The target is a tetratricopeptide repeat protein from Planctomycetaceae.

Target sequence: MTRREKLQQMLQDSPEDTFLLYGMAMDYASSQEWEPALATFDQVLSVDPGYVAAYFQKGQILARMDRIDDARSVLSEGIEVGRKVGEDHAVGEMTDFLQSL

Starting minibinder: MEEEEEEERAARRIRSRRRRRRIMRELALDLIPLFPRIDPGSAVTQRVRKEAREKLADVERESRAVEAEERFFRRRRERD

Folding the sequences together gives this model.
């Protein structure tokens, strides 16, 4: 079974498991399937709006797609969420990346 | 007759749980290197890798519990 097939099968039984959803989104990204990756990160955020890693990954993907204004928007949202949940290192990383755009 | 059906249902549940644990273990191992390759050194990525390792530890802990359960059901089938 491929990594994607394993993720699909496990998500049938646990459709809101954020680890599995995050892994699926990263699998899409590793294959440069940007739109499915973004949609799957949105699923992560629908389950857990405080999943700071998902904001960072979306911002990086959007930047690779040359959607810079969208990347800035999602990174700004992730920075705000990261401050609320106390993820100071992630806030710093996202701030540095946002400034490089 | 009903005992045999119950034992077969229990065996199917054990096989299903074993298969799911194997798949989760394989996924955790598959995903750990993927995260560093896409965003190596990120503190955000390191947290997700830690979660993957925790999933592996959970699978191993559950595997021991299920092996003890399998020994129990095997002994019952051997006592005809």
């Amino acid at each position: 079974m491929t990594r994607r097939e394993k993720l699909q099968q496990m998500l049938q039984d646990s459709p809101e498991d954020t680890f599995l959803l995050y892994g699926m989104a990263m699998d899409y990204a590793s294959s440069q399937e940007w739109e499915p990756a973004l949609a799957t990160f949105d699923q992560v955020l629908s389950v857990d709006p405080g999943y700071v890693a998902a904001y960072f990954q979306k911002g990086q993907i959007l930047a690779r797609m040359d959607r810079i204004d969208d990347a800035r928007s999602v990174l700004s949202e992730g920075i705000e969420v990261g401050r609320k949940v106390g993820e100071d290192h992630a806030v710093g990383e996202m701030t540095d990346f946002l400034q490089s755009l | 007759m009903e005992e045999e059906e119950e034992e077969e249902r229990a065996a199917r549940r054990i096989r299903s749980r074993r298969r799911r644990r194997r798949i989760m273990r394989e996924l955790a191992l598959d995903l750990i290197p993927l995260f560093p390759r896409i965003d190596p050194g990120s503190a955000v990525t390191q947290r997700v890798r830690k979660e993957a390792r925790e999933k592996l530890a959970d699978v191993e802990r559950e595997s021991r519990a299920v092996e003890a359960e399998e020994r129990f059901f095997r002994r019952r089938r051997e006592r005809d």

All structures and binding outcomes here are computed predictions, and none has been measured.

## L34Q

In the binder's first helix, L34 rests against target M26. What happens when it becomes a polar glutamine?

Result: The replacement is predicted to be neutral, and the starting design remains the baseline. Q34 leaves target M26 and only grazes R3, suggesting that leucine contributes little here.

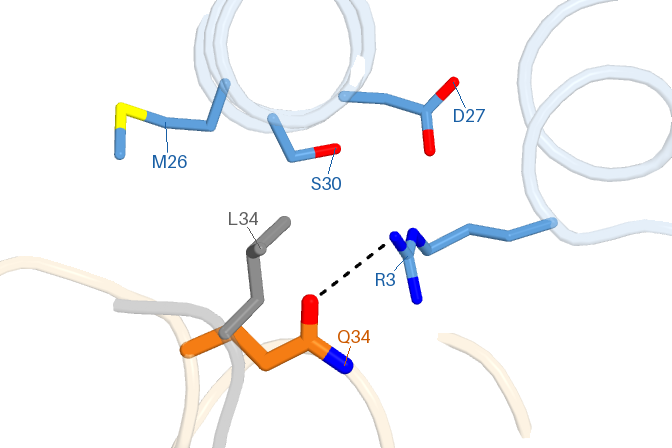
L34Q near target R3, M26, D27 and S30, with the old side chain gray, the new one orange and target residues blue. The close-ups each come from a single predicted structure, whose polar contacts are dashed; the text follows the consensus of the predictions, so the two can differ.

## R20L and R47E

Binder R20 forms a salt bridge with target D13, and R47, in the second helix, forms one with target E87. What do R20L and R47E do together?

Result: Computed binding goes up, and both replacements enter the baseline. Binder L20 packs against target M10 and D13, while E47 has no lasting target contact. Hydrophobic packing may outweigh the lost salt bridges, but neither replacement is tested alone.

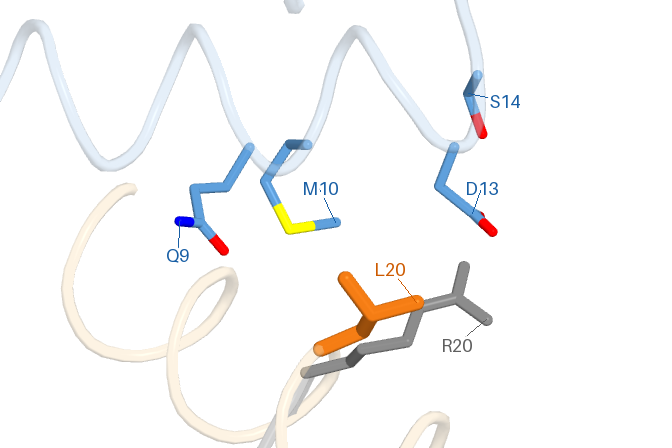
R20L beside target Q9, M10 and D13.

## K55I

In the second helix, binder K55 pairs with target D17 and lies against F19. How does isoleucine compare?

Result: K55I is predicted to diminish binding and is set aside. Isoleucine still touches target F19 but cannot form the salt bridge, a likely reason for the decline.

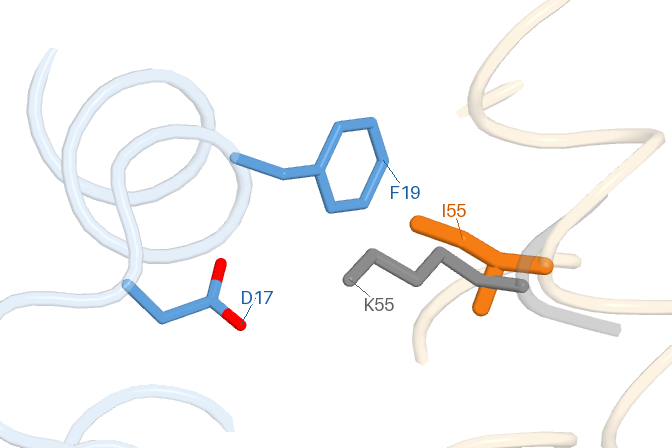
K55I with target D17 and F19.

## A43S and E51D

Binder A43 touches target H89 and hydrogen-bonds to E93 through its backbone. Farther along the second helix, E51 touches target F19 and hydrogen-bonds to Y51. What follows from A43S plus E51D?

Result: The pair is predicted to be deleterious and is dropped. Serine adds a hydrogen bond to target E93 but leaves H89, and the shorter aspartate scarcely reaches Y51. Either loss could be responsible.

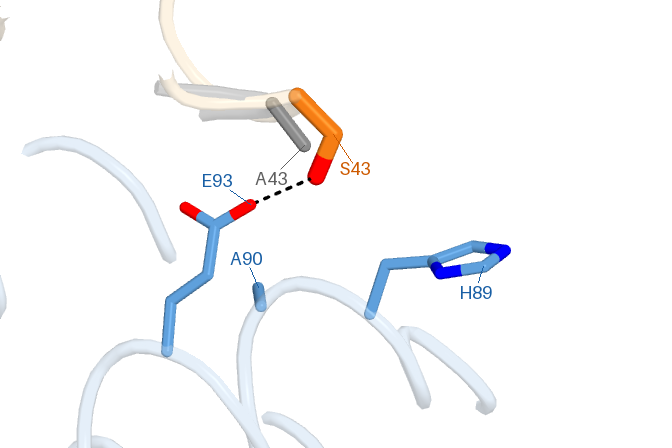
A43S near target H89, A90 and E93.

## L27Q

Binder L27, in the first helix, sits against target K6 and L7. What does glutamine do here?

Result: Computed binding falls sharply, so leucine stays. The mutant cannot be reliably placed on the target, perhaps because a polar amide is costly to bury against nonpolar side chains.

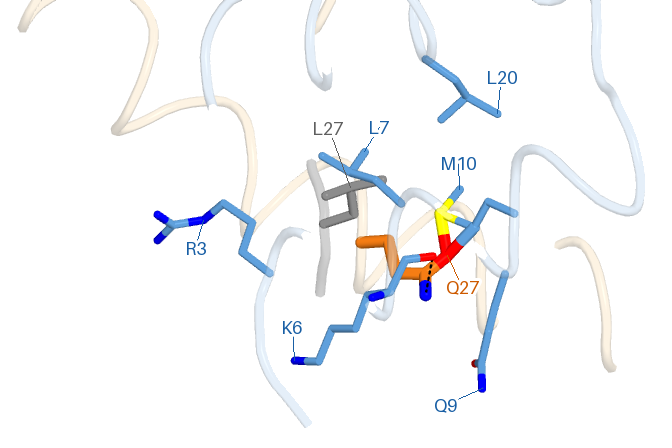
L27Q among target K6, L7 and M10.

## K55W

What if binder K55, with its salt bridge to target D17 and contact with F19, becomes tryptophan?

Result: This mutant is predicted to be strongly deleterious and is discarded. The ring meets target F19 and L20, but the salt bridge disappears, as do some first-helix contacts. As with isoleucine, hydrophobic surface seems a poor substitute for the charge, and bulk may add to the cost.

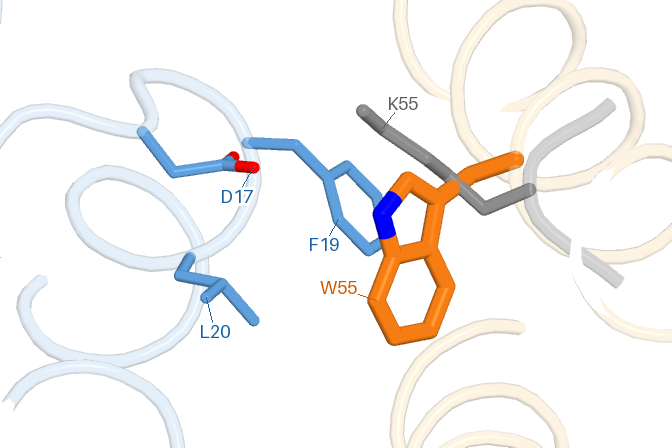
K55W with target D17, F19 and L20.

## S42D and V48N

S42, in the binder's loop, hydrogen-bonds to target E93, while V48 in its second helix packs against target Y22. How do S42D and V48N fare together?

Result: They are predicted to diminish binding greatly, and neither is kept. No dependable bound structure emerges. Aspartate may repel target E93, and asparagine may suit the Y22 ring less well than valine does.

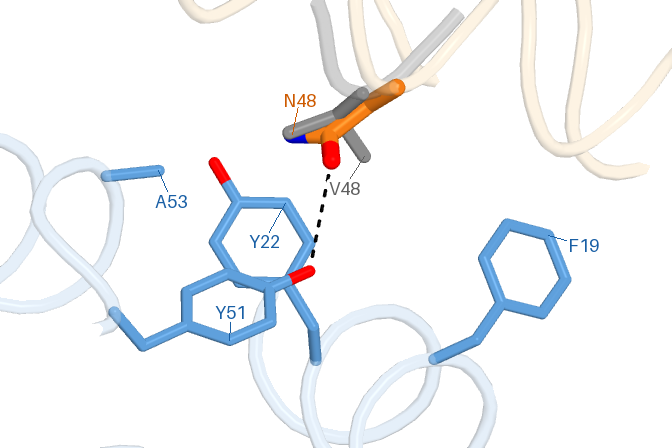
V48N near target F19, Y22, Y51 and A53.

## R19D and F35E

On the binder's first helix, R19 hydrogen-bonds to target Q9, and F35 nestles among target F19, Y22, G23 and M26. What if both turn acidic, through R19D and F35E?

Result: Computed binding drops steeply, leaving the baseline unchanged. The binder's placement becomes uncertain. Putting a charge into the phenylalanine's hydrophobic site is a plausible cause, though R19D may contribute.

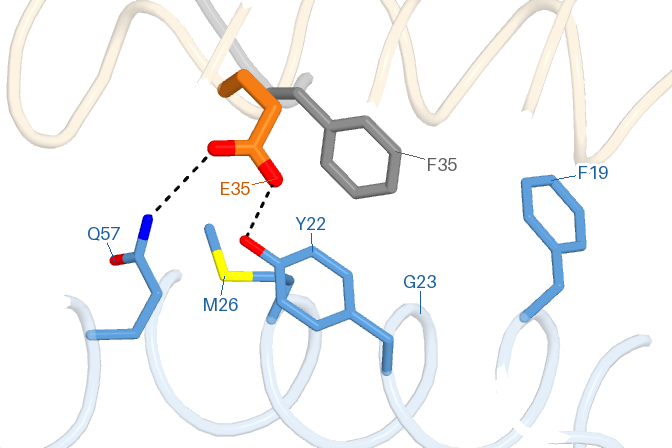
F35E among target F19, Y22, G23 and M26.

## I23N and V48S

Binder I23, in the first helix, contacts target M1, K6, Q9 and M10, while binder V48 meets target Y22. What is the effect of I23N with V48S?

Result: The combination is predicted to be highly deleterious and is not retained. With no trustworthy complex to inspect, the likely explanation is lost nonpolar packing at one or both positions.

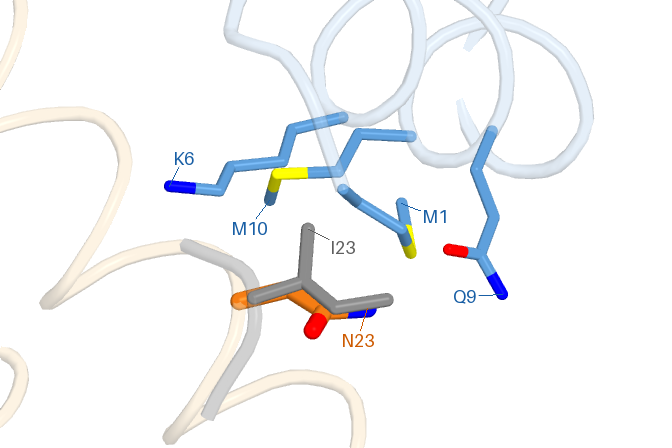
I23N with target M1, K6, Q9 and M10.

## E51N

Binder E51 lies against target F19 and hydrogen-bonds to Y51. How does asparagine perform in its place?

Result: Computed binding goes far down, so glutamate remains. N51 loses target F19 and only brushes Y51, as aspartate does, which suggests that reach matters. Charge may matter too, although the milder aspartate mutant also carries A43S.

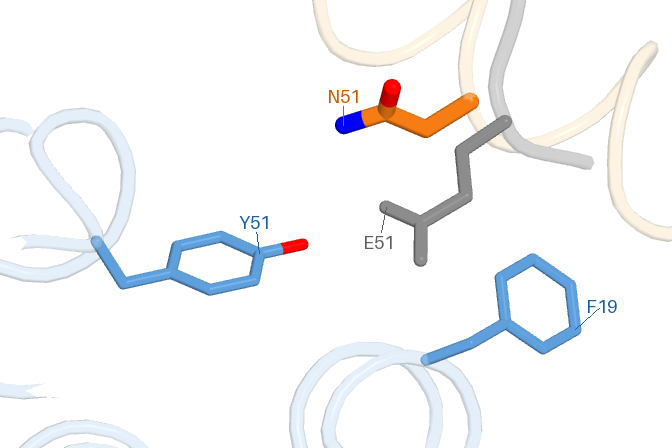
E51N beside target F19 and Y51.

## L34F

In the baseline, binder L34 touches target R3 and M26. What changes with phenylalanine?

Result: L34F is predicted to boost binding greatly and joins the baseline. The ring keeps those contacts and extends to target D27 and S30, probably covering surface that leucine and glutamine leave open. Nearby, binder D30 switches its salt bridge from target K6 to R3, and binder E26 loses its bridge to K6.

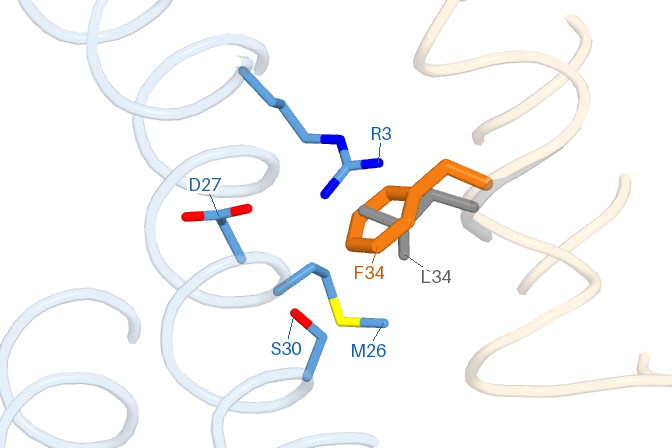
L34F with target R3, M26, D27 and S30.

## L27I and R37H

Binder L27 touches target K6 and L7, while R37, later in the same helix, sits near the like charge of target R3. What comes of L27I with R37H?

Result: Computed binding goes down, and the baseline stands. Isoleucine adds contacts with target M10 and L20, and histidine has no steady partner. These changes do not explain the decline, though both new residues generally favor helices less than the old ones.

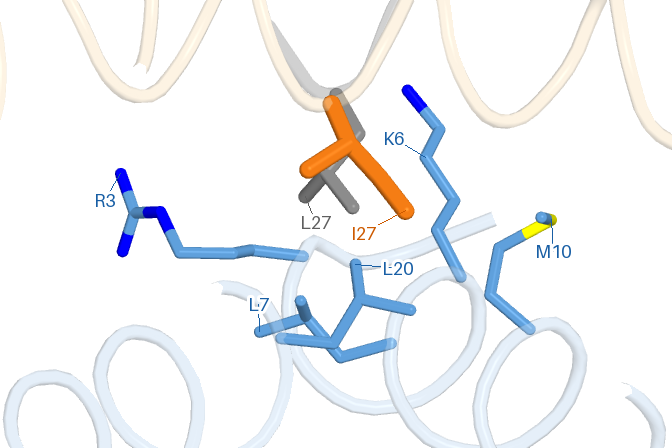
L27I among target K6, L7, M10 and L20.

## E26P

Binder E26 leans on target K6 from within the first helix. What does proline do there?

Result: The replacement is predicted to be deleterious and is left out. Contact with target K6 persists, but binder R17 loses its salt bridge to target D13. Proline lacks a backbone amide hydrogen and may distort the helix.

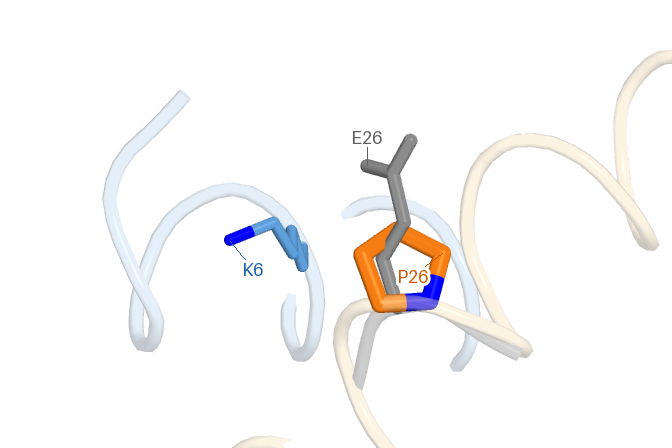
E26P beside target K6.

## T45L

T45, in the binder's second helix, makes no consistent target contact. What happens with leucine?

Result: T45L is predicted to diminish binding, so threonine stays. Leucine reaches target Y22, but binder F34, I38 and D39 lose contacts with target D27, S30 and Q57, respectively. The added bulk may nudge that stretch out of position.

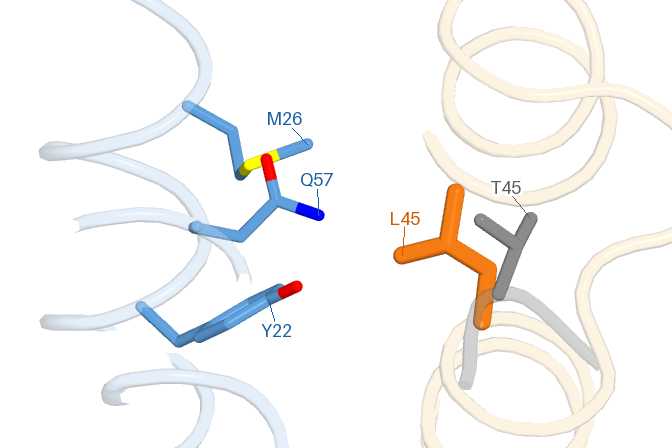
T45L near target Y22, M26 and Q57.

## I38Y

At the end of the binder's first helix, I38 rests on target M26 and S30. How does tyrosine compare?

Result: The mutant is predicted to be neutral, and the baseline keeps isoleucine. Tyrosine preserves those contacts and adds target A29, so there appears to be room for a ring but little reward.

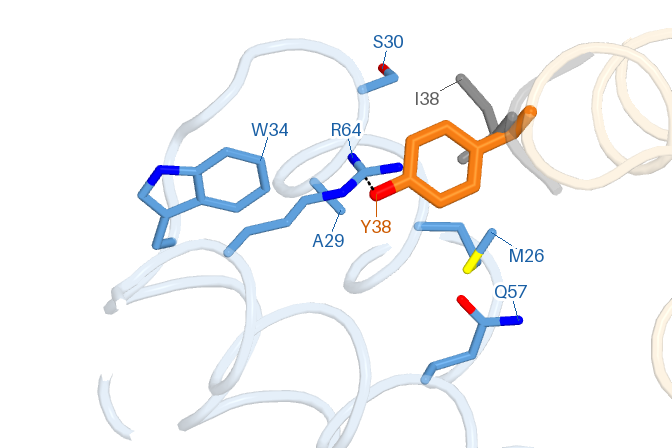
I38Y with target M26, A29 and S30.

## A43P and V48Q

Binder A43 contacts target H89 and bonds to E93 through its backbone, while binder V48 touches target Y22. What do A43P and V48Q do together?

Result: Computed binding falls heavily, and neither replacement is adopted. The bound arrangement is unresolved. Proline cannot donate a backbone hydrogen bond, and glutamine puts a polar group at a packing site, so either could be the cause.

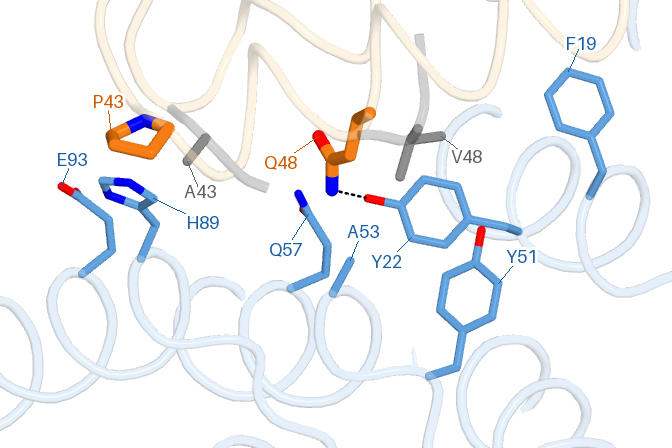
V48Q and A43P with target Y22, H89 and E93.

## What the target wants

The best design carries R20L, R47E and L34F, and is predicted to bind far better than the starting one.

Final sequence: MEEEEEEERAARRIRSRRRLRRIMRELALDLIPFFPRIDPGSAVTQEVRKEAREKLADVERESRAVEAEERFFRRRRERD

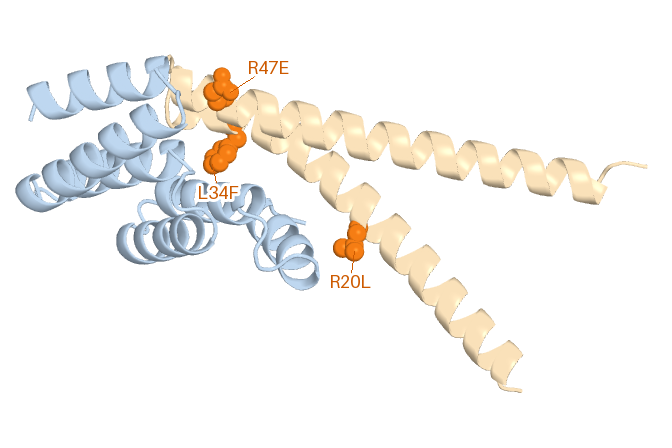
The final complex, with the target pale blue, the binder pale orange and side chains that differ from the start as orange spheres.

The predictions favor a hydrophobic face along the binder's first helix. Binder L20, I23 and L27 cover the target around K6, L7 and M10, while binder F34 and F35 set aromatic rings around target M26. Phenylalanine at 34 is the clearest single gain, and position 38 accepts isoleucine or tyrosine.

On the second helix, they favor a long glutamate at 51 to reach target Y51 and a positive charge at 55 for target D17. Alanine at 43 and nonpolar valine at 48 also look worth keeping, although that evidence comes only from paired replacements.

They disfavor polar residues at core packing positions such as 27, proline within the helices, and leucine at 45. Extra packing is not expected to help when it costs existing interactions.